The target was a bacterial HTH arsR-type domain-containing protein.

Target sequence: MLIDQIKALASDIRMQMLEWLKDPEGNFPPQGHGAPKEIGICMTHLQHKAALSASSTSSHLAILQQAGLVEATRIGKWTYFRRNESALAAFAEQLKREL

Starting nanobody, numbered sequentially along its chain: QVQLVETGGGLVQPGGSLKLSCAASGSTSSINLMGWYRQAPGKQRELVATMFSDGSIISEDSVKGRFTISRDNAKNTVYLQMNSLKPEDTAVYYCNAAVKRGRVEHYWGQGTQVTVSS

All structures described here were computed, and the binding outcomes are predictions drawn from those models rather than measurements.

The first round made V104T in CDR3 of the starting nanobody, which served as the template. The models could not place this template reliably on the target, so V104 had no assignable partners. The predicted effect on binding was negative. Threonine kept valine's branched shape and added a hydroxyl, but the complex remained undefined.

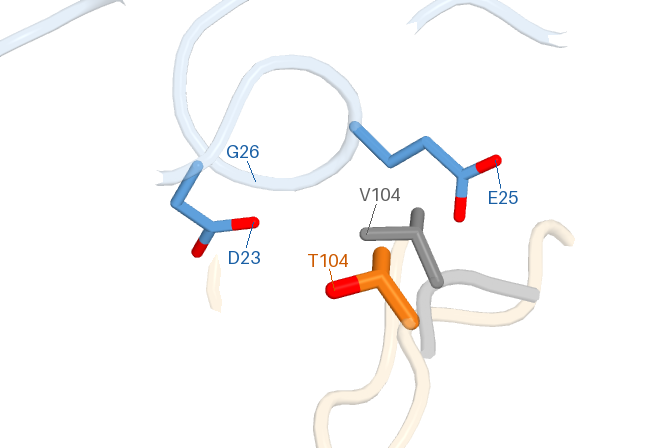
V104T near target residues D23, E25 and G26, with the old binder overlaid on the new pose, the old side chain gray, the new one orange and the target's residues blue. Each close-up shows one of several predicted models, with close polar atoms joined by dashes; only those that persist from model to model count as bonds in the text.

Round two combined N32E in CDR1 with A98L/R103N in CDR3, all at positions without known contacts. The variant was predicted to lose affinity. It carried more negative charge and more bulk at position 98, but no dependable binding mode emerged to explain the loss.

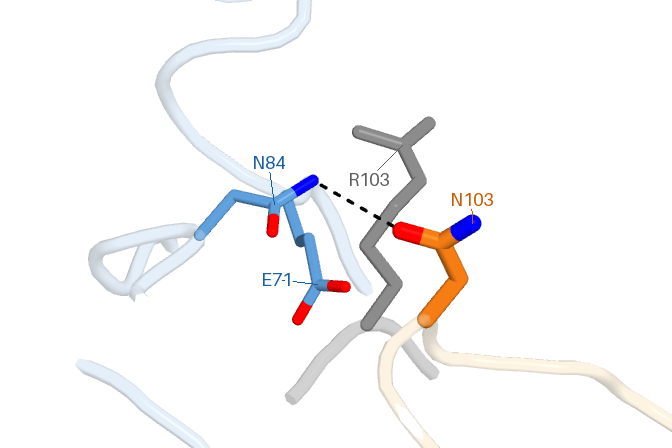
R103N near target residues E71 and N84, with the old binder overlaid on the new pose.

Round three introduced N96D/R103V, adding an acid at the base of CDR3 and removing a positive charge within the loop. Neither original residue had an established partner. Predicted affinity decreased, and the nanobody's placement stayed uncertain.

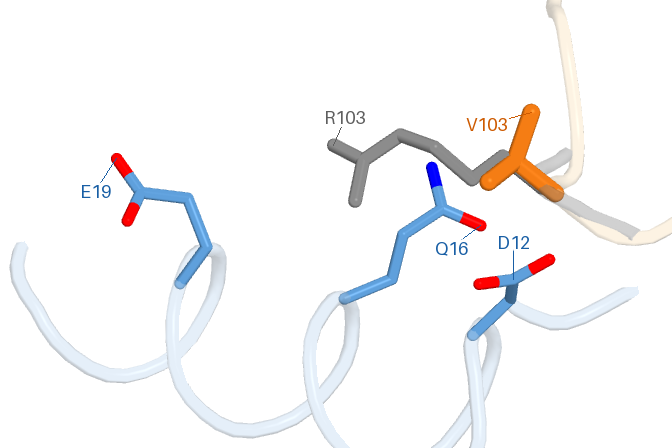
R103V with target residues D12, Q16 and E19.

In round four, F52Y/R103S added a hydroxyl to a CDR2 ring and shortened the CDR3 arginine, again without contacts to go by. The modeled effect on binding was unfavorable. Neither new side chain could be located against the target with confidence.

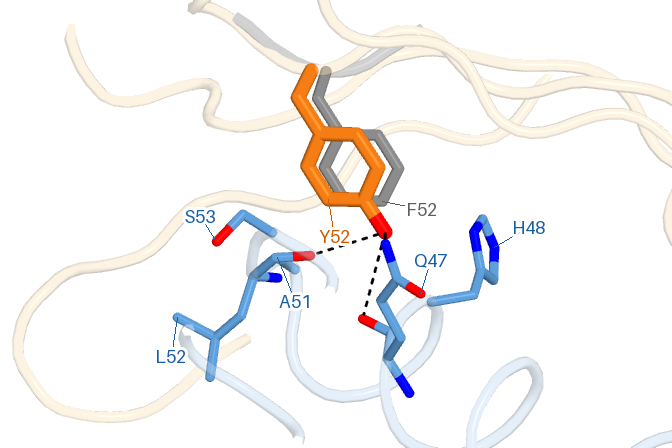
F52Y with target residues Q47, H48, A51, L52 and S53.

Round five tested I58L in CDR2 together with G102H/R103N in CDR3, three residues whose partners were unknown. The variant lost affinity in the prediction. Leucine only rearranged the branching at position 58, whereas histidine replaced a flexible glycine, but the unresolved complex left their roles open.

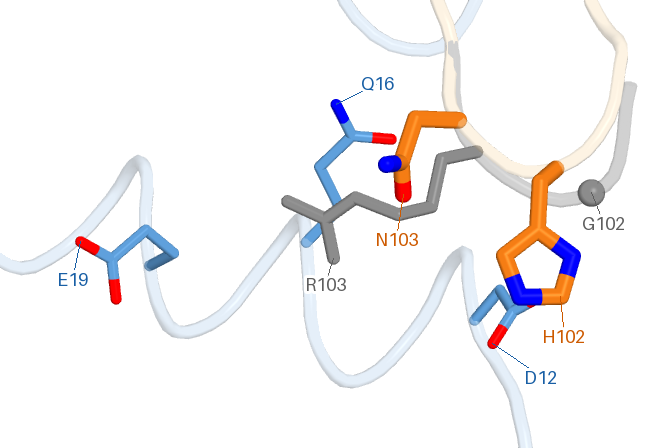
G102H and R103N with target residues D12, Q16 and E19.

Round six changed two more unplaced CDR3 residues through G102D/V104P. Computed affinity for the target fell. Both substitutions restrict a backbone, and proline also removes an amide hydrogen, although no trustworthy interface was available to show whether this mattered.

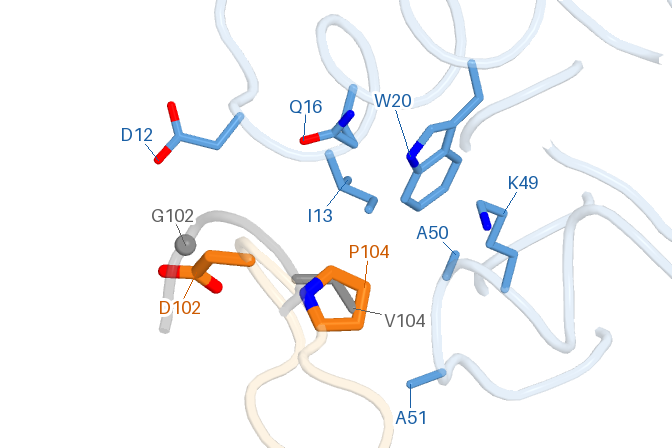
G102D and V104P with target residues including I13, Q16, W20 and A50.

Round seven paired N32D in CDR1 with R103T in CDR3, shifting the net charge toward negative at sites with no defined contacts. The effect on predicted binding was negative, and the orientation remained unsettled. R103 had by now been replaced in several losing variants, but never alone, so its own contribution was unknown.

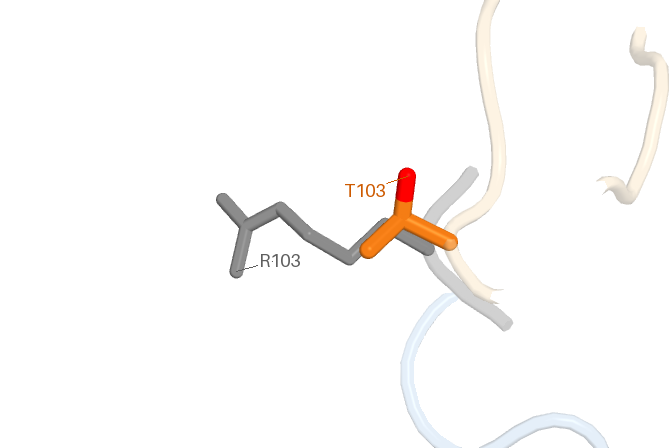
R103T, with the old binder overlaid on the new pose and no target residue near enough to draw.

Round eight made F52L/I58T/H106Y, reducing the hydrophobic surface of CDR2 and placing a tyrosine late in CDR3. What the old residues touched could not be determined. The variant was expected to lose affinity, and its model offered no firm contacts to account for this.

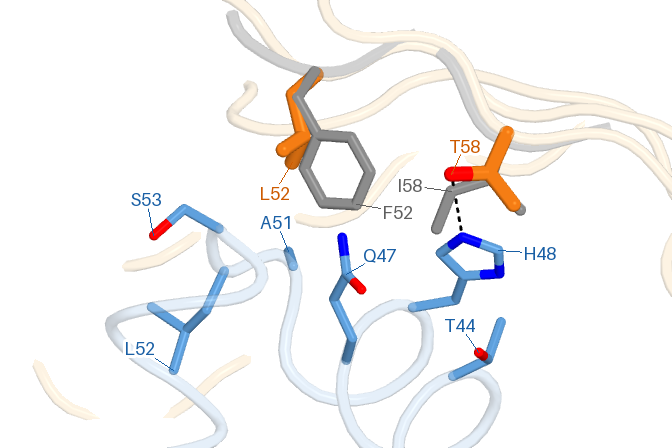
F52L and I58T with target residues including T44, Q47, H48 and A51.

In round nine, L33N/F52V/R103Y altered an unplaced residue in each CDR, making the first polar, the second smaller and the third aromatic. Modeled affinity declined. The nanobody still lacked a credible position on the target.

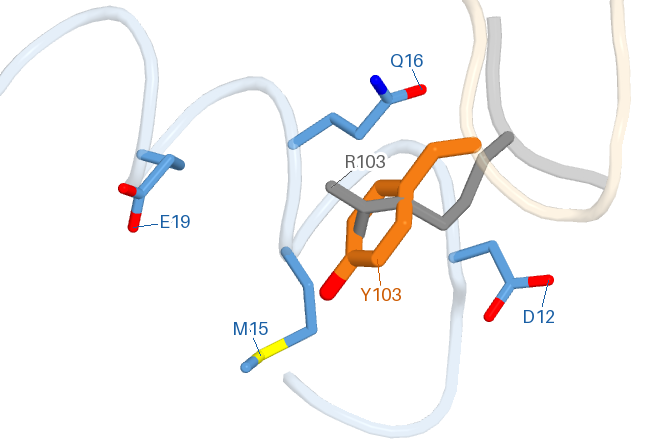
R103Y with target residues D12, M15, Q16 and E19.

Round ten made the single mutation K100Y, exchanging a flexible, charged CDR3 side chain of unknown contacts for an aromatic ring. The predicted effect on binding was adverse. On its own, this ring was insufficient to define an interface.

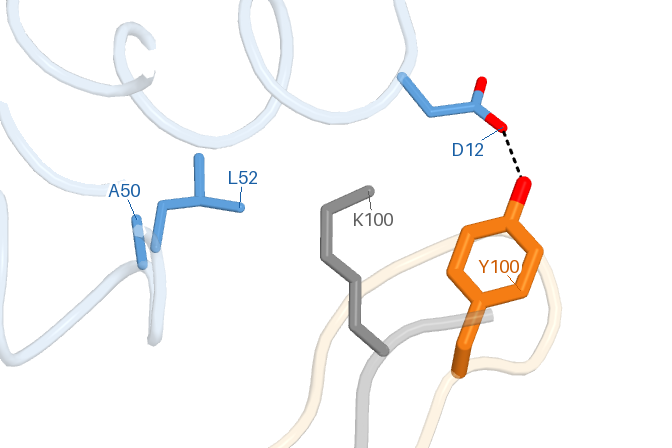
K100Y with target residues D12, A50 and L52.

Round eleven combined L33E/I58T/H106Y, putting an acid in CDR1, a small polar residue in CDR2 and a tyrosine in CDR3. None of the replaced residues had reliable partners. The variant was predicted to lose affinity and again gave no interpretable complex, so the starting sequence remained the template.

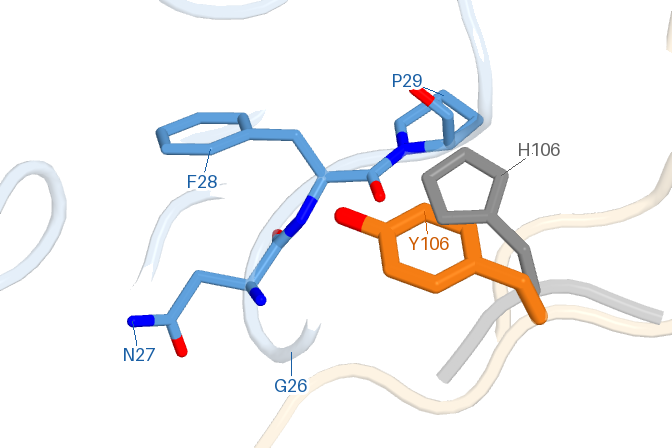
H106Y near target residues G26, N27, F28 and P29, with the old binder overlaid on the new pose.

Round twelve introduced I58Y/K100Y, placing rings in CDR2 and CDR3 where no contacts had been established. Predicted affinity increased greatly, and the variant became the template. The nanobody now had a defined position. Its Y58 lay against T44 and H48 of a target helix, while Y100 rested on the target's I13 and L52.

Because K100Y alone had been unfavorable, the mutation at position 58 appeared to make the difference, either by itself or in cooperation with Y100. A flat ring can cover a histidine and a neighboring threonine more broadly than isoleucine can, which may have anchored CDR2. Leucine and threonine at position 58 had given no such anchoring, although both were accompanied by other mutations.

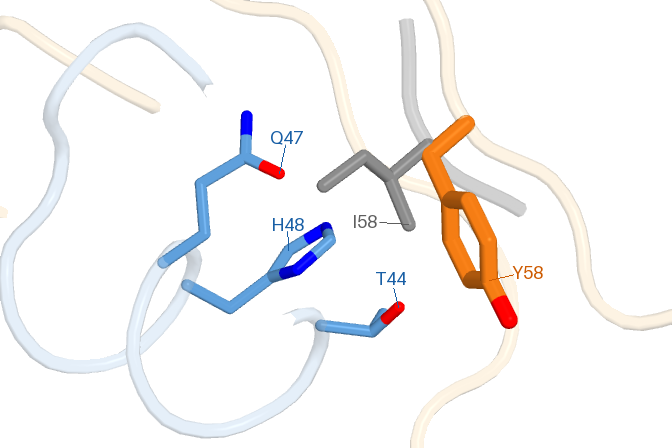
I58Y with target residues T44, Q47 and H48.

Round thirteen made Y100A, removing the CDR3 ring that touched the target's I13 and L52. The predicted effect on binding was positive, and this variant became the template. A100 had no persistent contact with the target, and a main-chain hydrogen bond between the nanobody's G102 and the target's I13 also disappeared. These losses did not explain the improvement. The result did show that the modeled complex could do without a ring at position 100, strengthening the case for position 58 as the anchor.

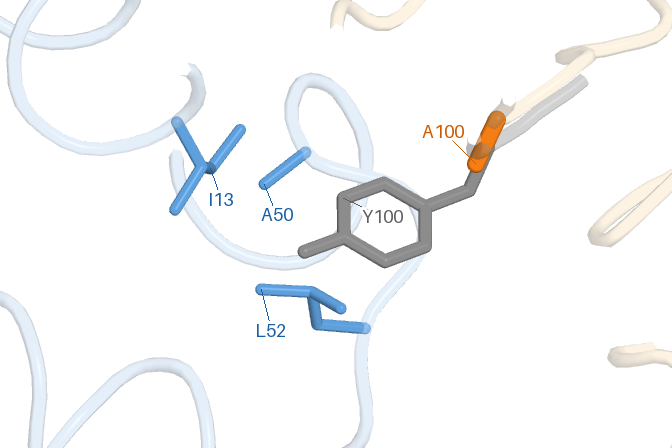
Y100A with target residues I13, A50 and L52.

Round fourteen combined Y58F/A100Y/V104T. In the template, Y58 covered the target's T44 and H48, and A100 had no lasting partner. V104 made a backbone hydrogen bond to the target's Q16 and nestled against W20 and A50. The variant was predicted to gain affinity, and all three mutations were carried forward.

F58 retained the same partners, suggesting that the ring mattered more than its hydroxyl. Y100 again met the target's I13 and L52, the bond from G102 to I13 returned, and the nanobody's N32 gained contact with the target's A51. T104 preserved valine's interactions and added a hydrogen bond to the backbone of the target's A50. Threonine plausibly suited this site because it could fill a similar space while satisfying a nearby polar group. V104T alone had been unfavorable in the first round, so any benefit probably required an interface already in place. The gain could not be assigned to any one of the three mutations.

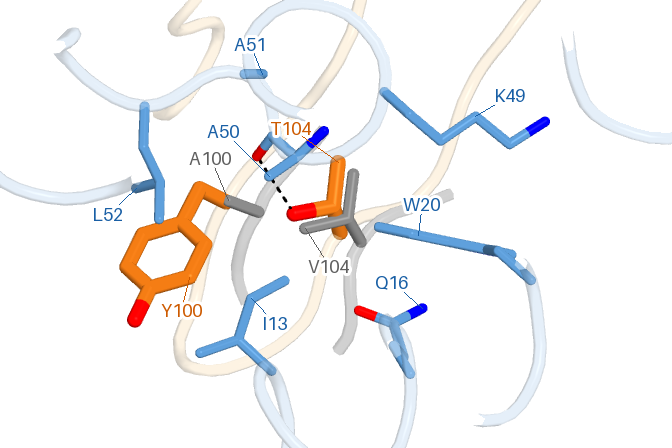
A100Y and V104T with target residues including I13, Q16, W20, A50 and L52.

Round fifteen made F52Y in CDR2, where the phenylalanine sat against the target's Q47, H48 and A51. Predicted affinity decreased sharply, and the template was kept. Y52 formed a hydrogen bond to H48 and still touched H48 and A51, but no longer packed against Q47. Elsewhere in the nanobody, T50 lost its hydrogen bond to the target's H48, L33 lost contact with that histidine, and N32 lost its packing against A51. The added hydroxyl probably competed for H48 or displaced its neighbors, so that one new bond came at the expense of a well-fitted cluster.

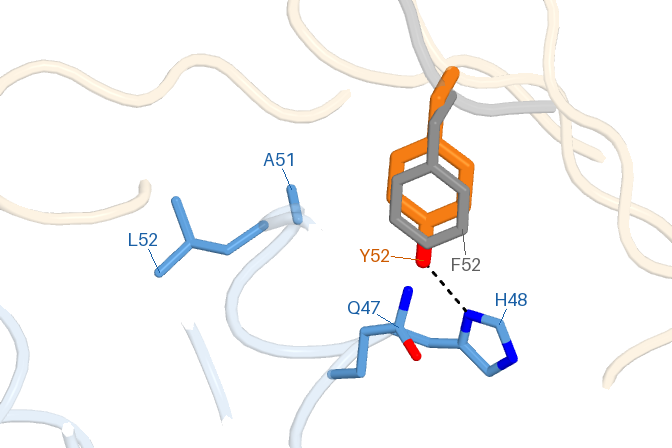
F52Y with target residues Q47, H48, A51 and L52.

Round sixteen tested F52D/F58Y/G102L. The template's F52 contacted the target's Q47, H48 and A51, its F58 contacted T44 and H48, and its G102 was bonded to I13 through the main chain. The predicted effect on binding was strongly negative, and the models no longer settled on a binding mode. Aspartate put a charge where a nonpolar ring had fitted, and leucine may have crowded the close backbone approach at position 102. Since Y58 had been tolerated earlier, those two mutations were the likelier causes, though neither was isolated.

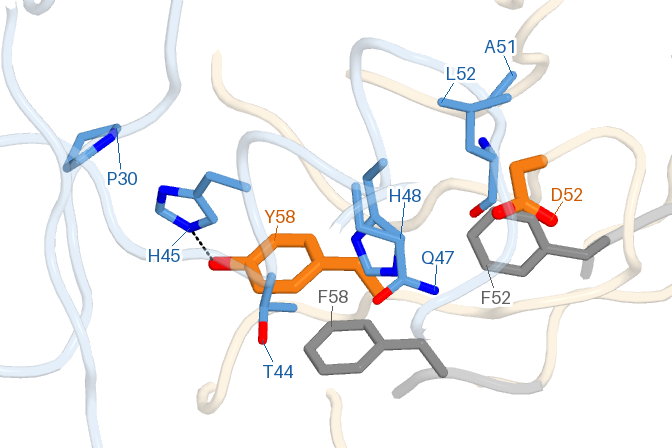
F52D and F58Y with target residues including T44, Q47, H48 and A51.

The best design was the template from round fourteen, which differed from the start by I58F/K100Y/V104T. It had a confidently modeled interface and far better predicted binding than the starting nanobody.

Final sequence: QVQLVETGGGLVQPGGSLKLSCAASGSTSSINLMGWYRQAPGKQRELVATMFSDGSIFSEDSVKGRFTISRDNAKNTVYLQMNSLKPEDTAVYYCNAAVYRGRTEHYWGQGTQVTVSS

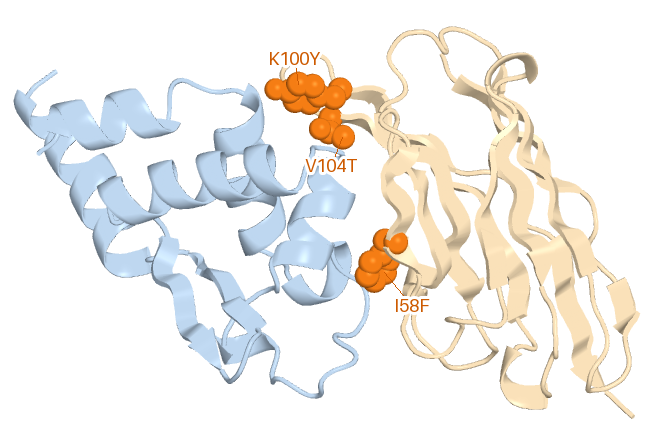
The whole final complex, with the target pale blue, the binder pale orange and the side chains that differ from the start shown as orange spheres.

For this target, the predictions favor a largely nonpolar enclosure around its H48. The binder supplies this with an aromatic ring at position 58, either phenylalanine or tyrosine, and with phenylalanine at 52, supported by L33, L47 and a hydrogen bond from T50. At the margins, the binder's N32 bonds to the backbone of the target's A51, and framework residue Q44 touches the target's P30.

In CDR3, the models favor retaining G102 for its main-chain bond to the target's I13, along with a small branched residue at 104 against the target's W20 and A50, where threonine can add a hydrogen bond. The binder's R103 lies on the target's Q16, and its H106 engages the target's K49. Position 100 is less demanding, accommodating either alanine or a tyrosine that covers the target's I13 and L52. The clearest thing to avoid is an added hydroxyl at position 52. More tentatively, the predictions also argue against a small or charged residue there, a nonaromatic residue at 58 and added bulk at 102.